The target was a bacterial nucleotidyltransferase family protein.

Target sequence: MEKKQSDLCLEILRRFHAAGILDDLILIGSWCVYFYQDYFAGVPYIDQAAIKTRDIDFLIDAPSKIRHNVSIPEILKDLGFVTIYKGTKGYIKLDHPELILEFLVPEKGKGVDKPVPLPKLGVNAVALRFLSFLSGNTIKVEVENFSVTLPHPVNFALHKLIIFQCRFREGKAIKDRNTAVEILKALIKKGDVDILLQIFNSMIPKWQKKVIKGLEEAKEKDILNILDRDKS

Starting nanobody, numbered sequentially along the chain: QVQLVESGGGLVQAGGSLRLSCAASGSTEDINVMGWYRQAPGKQRELVAAIFVTGKINYGDFVKGRFTISRGNAKNTVYLQMNSLSVEDTAVYYCAAVTINPQETIKIYWGQGTQVTVSS

Modelled complex:
């Protein structure tokens, strides 16, 4: 019987916890939707069976604050993960038939397309702009006997509405937009409208316009009306 | 730690009513929401009803006004009044509570479940 992706994801998290590095990592990307189910307890929420991806992404917001010196490839070796080097620059991914792990850091300054070394973790990372928005507001969800750090669902959804528009190569852009919309709907049903407005109104006008455009393309009039509320 | 004790399940004829109760004990001051989920054989667990500390109430779409969630005088007890029951309501009903501690860590607690069986 095949091991399910969720069982493998949980095992990765257990090993990172046991190695003392889980608190240095923020889980981002589509796997957040799986872990947000506890945040949205008491609210109708996305069917977990409809959200499957091989990609699991970890954001390291403060690489200089990592205390432990480990090798993530060695931590995951006996699970069947292999290290692959992508492109001519040698970006590291950890590959398994069920999951692919990638590590990311916030881009700080001029965008140079080269790997950022993470020697205390035994990997390198992709530096991307706008990732500080995800790390600037986080939650923790208890999983078994440890906690996983995630972006707040508001930051996740708003980020996804902006990023989906900045990449037109993939046919998955509509799925990403729809996921963001479903999270926003769940936030509204939970009653988290005040924090949604607070975070949206704190964004620069250029990014606010991208969020609005994404919601207009999705024909989400009720959400648009909430965001257009008088801001006194 | 939060512990949840459910009661009120059982066998009822179609068109009938049942009232479920759930009492929370332990570290209840951090409870943000309490509610009910259900799971029928071969199906996913789904939200039935929830009540938040703010008083906000949510229902699953299938409820369609037939069920009512309420909070007891002690605030650590929630009730689910289930009216106009049909065979499709046959499931194990679970009480759930979610805590948010001062460090903003979110944890969900489940009861053992109580069987509701609706006969035609």
């Amino acid at each position: 019987m095949e091991k399910k992706q969720s069982d493998l994801c949980l095992e990765i998290l257990r090993r990172f916890h046991a190695a003392g590095i889980l608190d240095d990592l923020i889980l981002i990307g589509s796997w957040c939707v799986y872990f947000y189910q506890d945040y949205f307890a008491g609210v109708p929420y996305i069917d977990q069976a409809a959200i499957k991806t091989r990609d699991i992404d970890f954001l390291i917001d403060a690489p200089s604050k990592i205390r432990h010196n480990v090798s993530i490839p060695e931590i995951l070796k006996d699970l069947g993960f292999v290290t692959i080097y992508k492109g001519t620059k040698g970006y590291i991914k950890l590959d398994h038939p069920e999951l692919i792990l990638e590590f990311l850091v916030p881009e700080k300054g001029k965008g140079v397309d080269k790997p950022v070394p993470l020697p205390k973790l035994g990997v390198n990372a992709v530096a991307l702009r706008f990732l500080s928005f995800l790390s600037g507001n986080t939650i923790k969800v208890e999983v078994e006997n440890f906690s996983v750090t995630l972006p707040h669902p508001v930051n996740f959804a708003l980020h996804k509405l902006i990023i989906f528009q900045c990449r037109f190569r993939e046919g998955k852009a509509i799925k990403d937009r729809n996921t963001a919309v479903e999270i926003l709907k769940a936030l509204i049903k939970k009653g988290d409208v005040d924090i949604l407005l607070q975070i949206f109104n704190s964004m620069i006008p250029k990014w606010q316009k991208k969020v609005i455009k994404g919601l207009e393309e999705a024909k989400e009039k009720d959400i648009l009306n909430i965001l257009d509320r008088d801001k006194s | 730690q939060v512990q949840l004790v459910e009661s009120g399940g059982g066998l009822v004829q179609a068109g009938g009513s049942l009232r479920l109760s759930c009492a929370a004990s332990g570290s209840t001051e951090d409870i943000n929401v309490m509610g009910w989920y259900r799971q029928a054989p071969g199906k996913q667990r789904e939200l039935v009803a929830a009540i938040f500390v703010t008083g906000k109430i949510n229902y699953g779409d299938f409820v369609k006004g037939r069920f009512t969630i309420s909070r007891g005088n002690a605030k650590n007890t929630v009730y689910l009044q289930m009216n106009s029951l049909s065979v499709e309501d046959t499931a194990v009903y679970y009480c759930a509570a979610v805590t948010i501690n001062p460090q903003e860590t979110i944890k969900i607690y489940w009861g053992q479940g109580t069987q509701v069986t609706v006969s035609s």

Every structure and binding effect described here was computed, not measured.

## Mutant 1: V98->Q

With V98->Q, predicted affinity for the target improved greatly. In the binder's CDR3, valine had only grazed target D38 and A41. Glutamine packed against target A41 and hydrogen-bonded to the backbone of target D38 and Y39. Its longer, amide-tipped side chain probably supplied polar contacts that valine could not, outweighing a few that binder K56 and N58 lost around target K189. This mutant became the baseline.

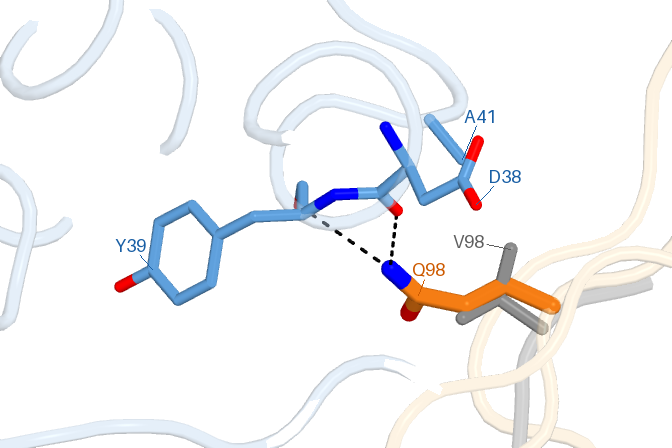
V98->Q, with the old side chain in gray, the new one in orange and target D38, Y39 and A41 in blue. Throughout, dashed lines are the polar contacts of just the one model drawn; some don't hold up in repeat predictions, and the text doesn't count them.

## Mutant 2: V33->G + I106->F

Against the baseline, V33->G + I106->F was predicted to bind far more weakly. In CDR1, V33 had brushed target A41 and G42, while I106 in CDR3 had nestled among target D38, Y39, I139 and V141. The mutant could not be placed reliably on the target, so neither mutation could be singled out.

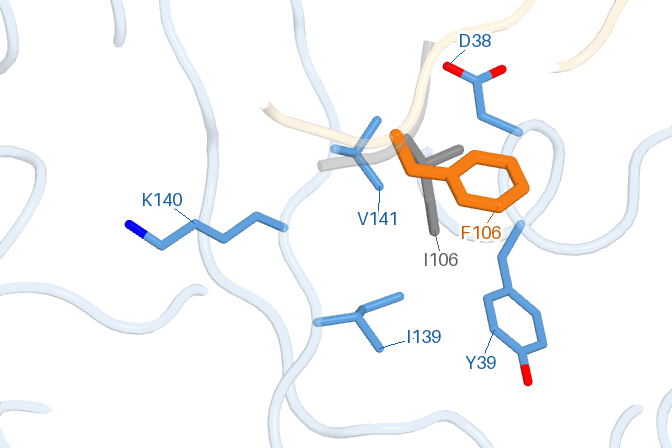
I106->F laid onto the baseline pose, beside target D38, Y39, I139, K140 and V141.

## Mutant 3: V33->W + K107->S

The consequence of V33->W + K107->S was much weaker computed binding. K107 in CDR3 had formed a salt bridge with target E142, which uncharged serine cannot make. Tryptophan may also have crowded the target loop at A41 and G42. Without a dependable model of the complex, both explanations remained tentative.

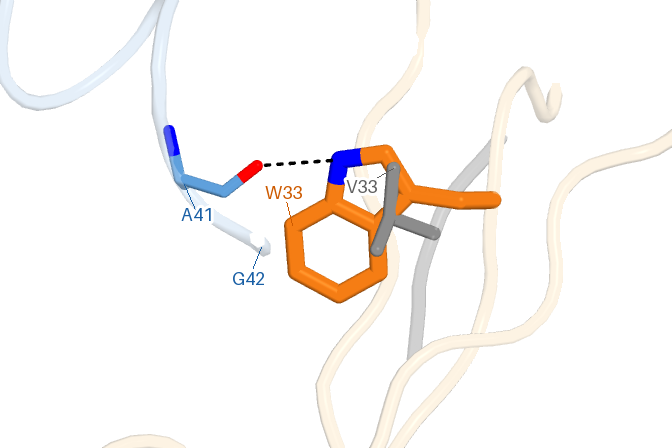
V33->W beside target A41 and G42.

## Mutant 4: E104->M

With E104->M introduced, predicted affinity held roughly steady. This CDR3 residue went from slight contact with target K140 to a backbone-to-backbone hydrogen bond with it, while binder I106 lost its packing against target V141. The gain and loss may have offset each other, and the baseline was unchanged.

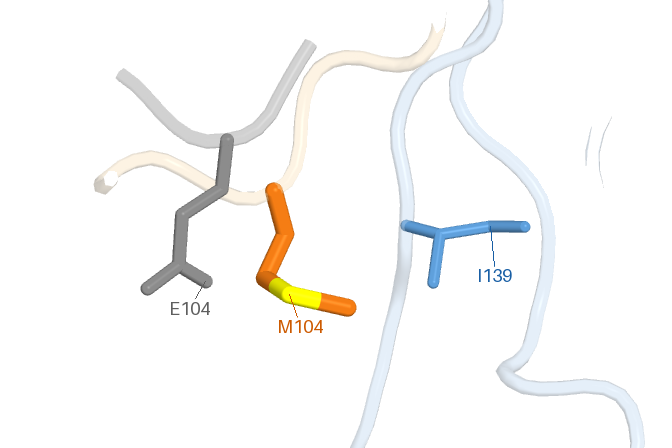
E104->M near target I139.

## Mutant 5: A50->S + T105->F

A50->S + T105->F appeared highly detrimental to modelled binding. In CDR2, S50 kept alanine's packing against target G42 and added a hydrogen bond to its backbone. In CDR3, F105 stayed against target K140 but traded target E142 for S147, and neighbouring binder I106 lost target V141. The bulky ring may have disturbed CDR3, or the hydroxyl may have been costly to bury.

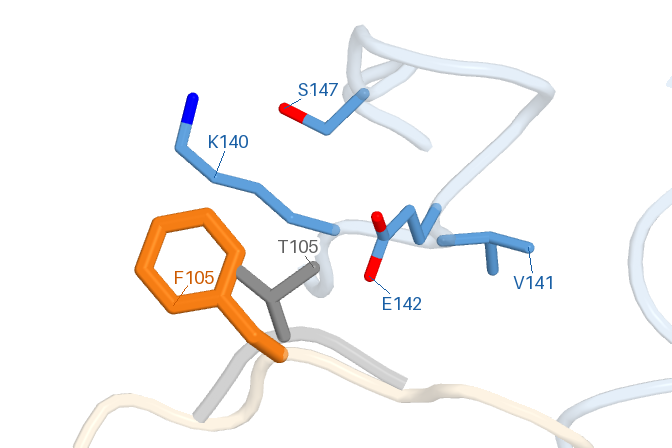
T105->F with target K140, V141, E142 and S147.

## Mutant 6: T105->Q + I108->Q

For T105->Q + I108->Q, predicted affinity worsened sharply. Both CDR3 positions lost packing: Q105 kept target K140 but not E142, and Q108 only skimmed target D38, where isoleucine had rested. Binder I106 also lost target V141, although binder V33 gained target A41. Flexible, polar glutamines perhaps fitted this stretch less well than compact, branched residues.

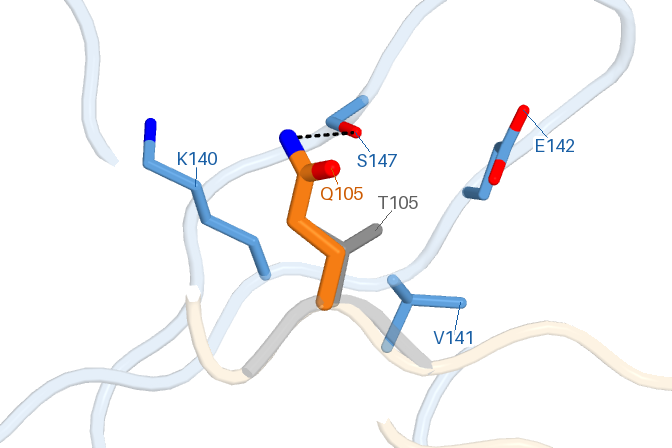
T105->Q with target K140, V141, E142 and S147.

## Mutant 7: F52->W + I106->W

Compared with the baseline, F52->W + I106->W was expected to bind more weakly. W52 in CDR2 kept target G42 and added V43, but nearby binder K56 lost its packing against target K190. W106 retained the backbone hydrogen bonds to target K140 and E142 while losing target D38 and V141. New contacts elsewhere, including binder I108 with target A41, evidently did not compensate.

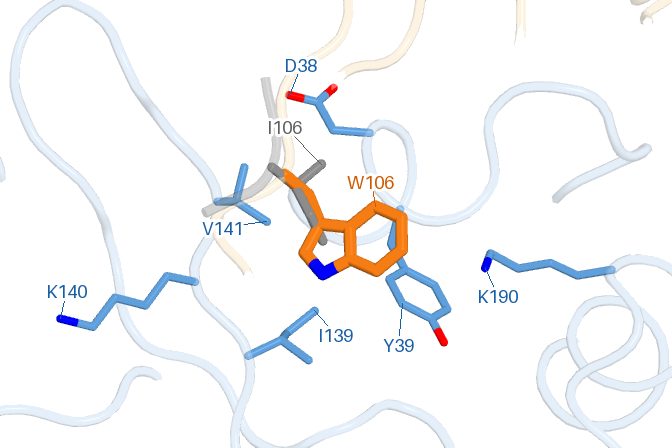
I106->W among target D38, Y39, I139, K140, V141 and K190.

## Mutant 8: K56->L + N58->Y

K56->L + N58->Y resulted in weaker predicted binding. In CDR2, K56 had hydrogen-bonded to the backbone of target K189 and lain against K190, which leucine scarcely reached. Y58 took up a bond to that same backbone and packed against target V43 and K189, but gave up asparagine's bond to target G42. That bond may have been worth more than its replacements, though the mutations were not separated.

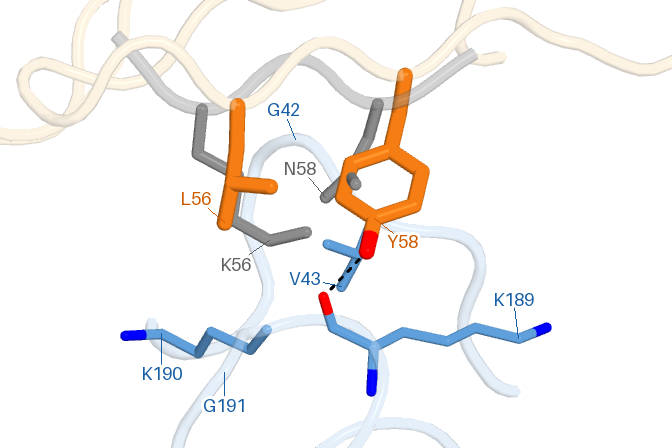
K56->L + N58->Y with target G42, V43, K189, K190 and G191.

## Mutant 9: A50->K + I106->L

Once A50->K + I106->L was introduced, computed affinity fell steeply. No trustworthy bound arrangement emerged. Binder A50 had sat directly against target G42, so a long, charged lysine plausibly lacked room. Leucine kept position 106 hydrophobic, but its different branching could also have mattered.

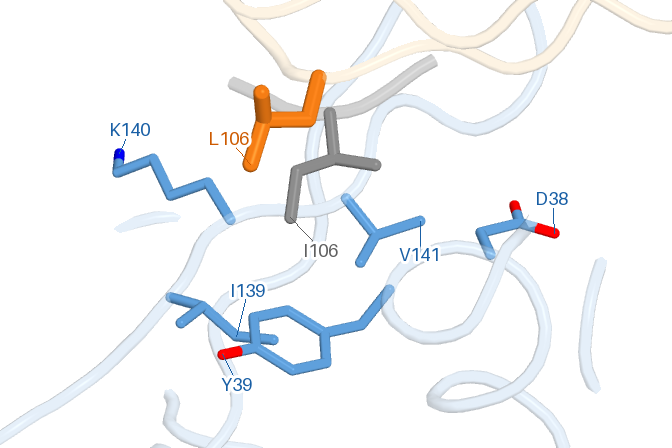
I106->L laid onto the baseline pose, beside target D38, Y39, I139, K140 and V141.

## Mutant 10: F52->Q + I106->R

F52->Q + I106->R looked very damaging to predicted binding. Glutamine removed the ring that had rested on target G42, and arginine brought a charge to the position facing target Y39, I139 and V141. Losing two hydrophobic side chains was a plausible cause, but the mutant's placement was too uncertain to confirm it.

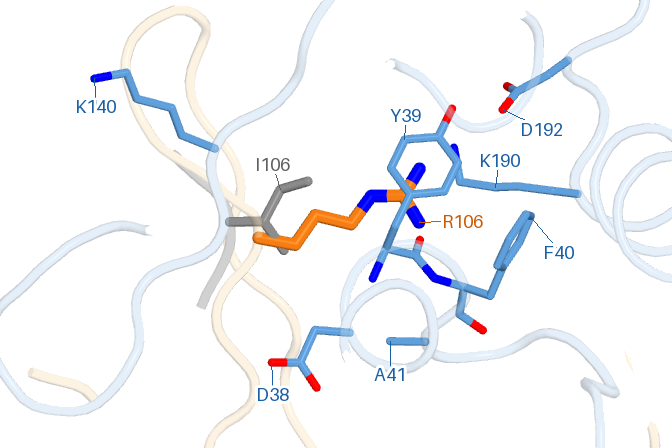
I106->R laid onto the baseline pose, with target residues including D38, Y39, K140 and K190.

## Mutant 11: V33->I + K56->T

With V33->I + K56->T, modelled affinity worsened. Like valine, I33 made only glancing contact with target A41 and G42. T56 had no lasting contact to replace lysine's with target K189 and K190, and binder I106 lost target V141. A short, polar residue may suit position 56 poorly, although I33 could have contributed.

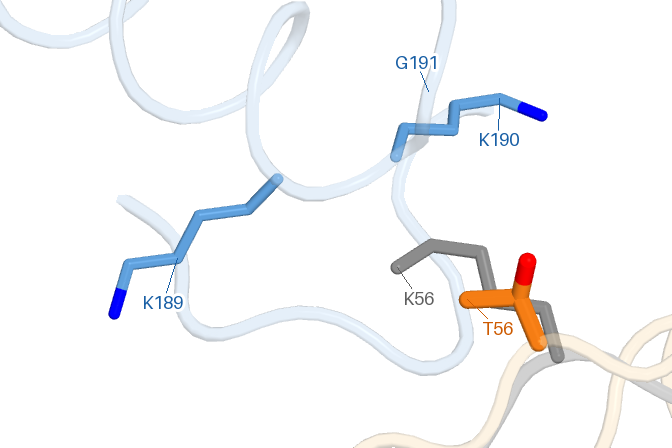
K56->T near target K189, K190 and G191.

## Mutant 12: K56->T + N58->L

Set against the baseline, K56->T + N58->L was predicted to bind much more weakly. Leucine resembles asparagine in size, but its side chain cannot hydrogen-bond to target G42. Since mutant 11 also carried T56 and suffered less, suspicion fell on L58. However, those mutants also differed at position 33, and this one yielded no reliable complex.

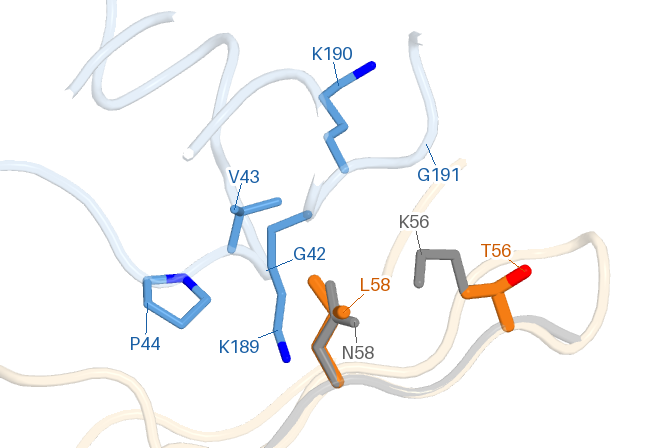
K56->T + N58->L laid onto the baseline pose, near target G42 to P44 and K189 to G191.

## Mutant 13: F52->W

The effect of F52->W alone was weaker computed binding. As in mutant 7, tryptophan kept target G42 and reached V43, while binder K56 lost its packing against target K190. The larger ring probably disturbed its CDR2 neighbour, showing how a residue can gain contact at the interface's expense.

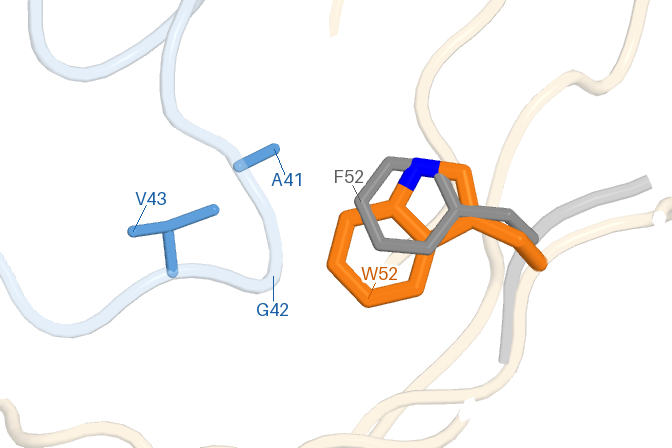
F52->W beside target A41, G42 and V43.

## Mutant 14: K56->I + I108->V

With K56->I + I108->V in place, predicted affinity rose. I56 gave up the hydrogen bond to target K189 and only brushed that region, while the smaller V108 still packed against target D38. Elsewhere, binder V33, F52 and N58 gained packing against target A41, V43 and P44, respectively. A closer fit around this target loop may explain the gain, though neither mutation could take sole credit. The pair was carried into the new baseline.

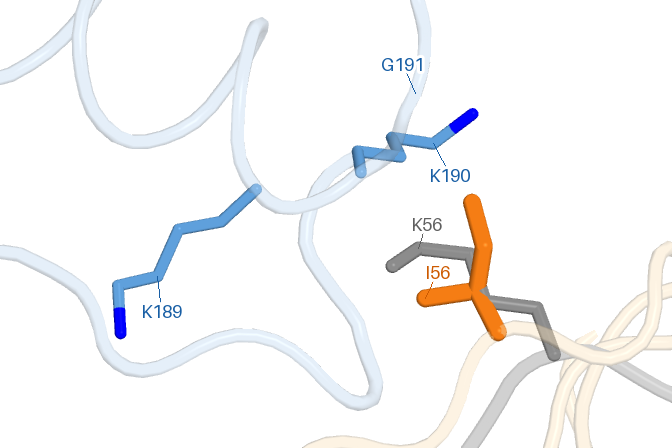
K56->I near target K189, K190 and G191.

## Mutant 15: I106->Y

I106->Y appeared largely inconsequential for predicted binding. Tyrosine preserved the packing against target Y39 and I139 and the backbone bonds to target K140 and E142. It lost target D38 and V141, while binder E104 gained a backbone bond to target K140. An aromatic ring was therefore tolerated here, hinting that G33 had been the greater problem in mutant 2. The baseline kept isoleucine.

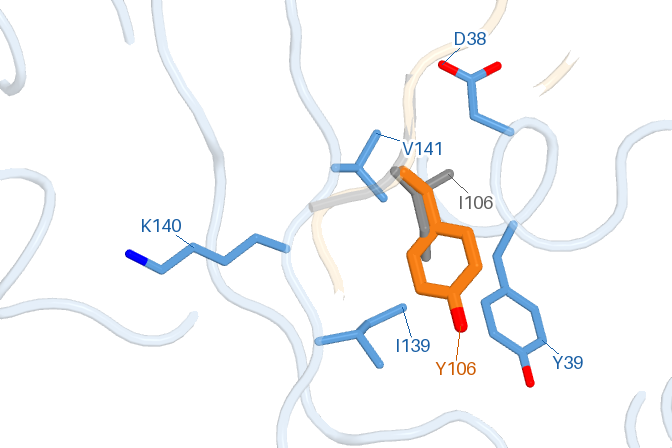
I106->Y among target D38, Y39, I139, K140 and V141.

## Mutant 16: N32->R + E104->M

For N32->R + E104->M, predicted affinity improved. In CDR1, N32 had grazed target K190, whereas arginine found no stable partner. M104 again made the backbone bond to target K140 and now also packed against target I139, although binder T105 lost target E142. Methionine suits such a hydrophobic neighbour, but it had been neutral in mutant 4, so R32 or the changed baseline may have mattered. Both mutations were kept.

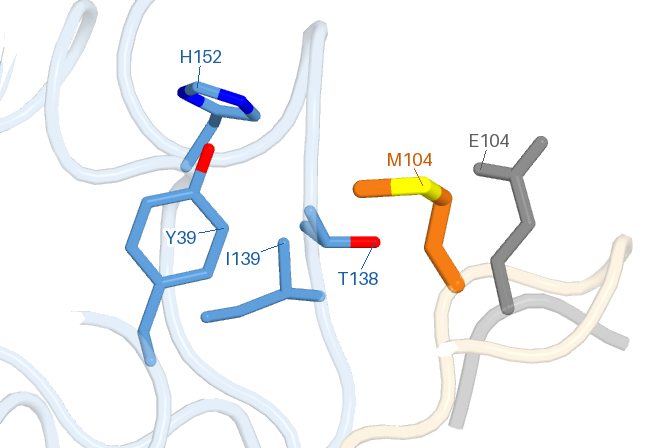
E104->M with target Y39, T138, I139 and H152.

## The best design and the target's preferences

Mutant 16 ranked best overall. It carried N32->R + K56->I + V98->Q + E104->M + I108->V and was predicted to bind far better than the start, through a confidently modelled interface.

Final sequence: QVQLVESGGGLVQAGGSLRLSCAASGSTEDIRVMGWYRQAPGKQRELVAAIFVTGIINYGDFVKGRFTISRGNAKNTVYLQMNSLSVEDTAVYYCAAQTINPQMTIKVYWGQGTQVTVSS

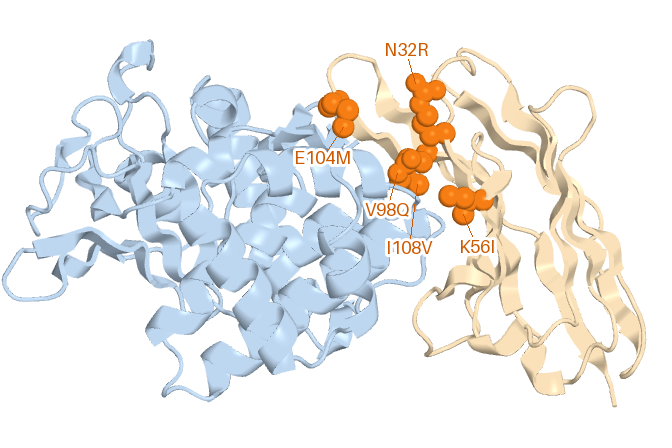
The final complex, with the target pale blue, the binder pale orange and side chains that differ from the start as orange spheres.

The predictions favored a binder that held two parts of the target. Along target D38 to P44, they favored polar side chains able to bond to backbone: Q98, the only mutation that helped on its own, together with N58 and framework Y37. Binder V33, L47, a small A50 and aromatic F52 supplied the surrounding packing.

Along the target strand from I139 to E142, they favored backbone pairing through binder positions 104 and 106, with methionine at 104 and isoleucine or tyrosine at 106. The best design also had a compact T105, a positive K107 opposite target E142, and a small hydrophobic V108 against target D38. Binder position 56 did not need its hydrogen bond.

The predictions disfavored tryptophan at binder position 52. On the less certain evidence of paired mutations, they also argued against replacing V33, A50, N58, T105 or K107, and against Q52, T56, R106 or Q108. Added contacts alone were a poor guide when they came at the expense of existing ones.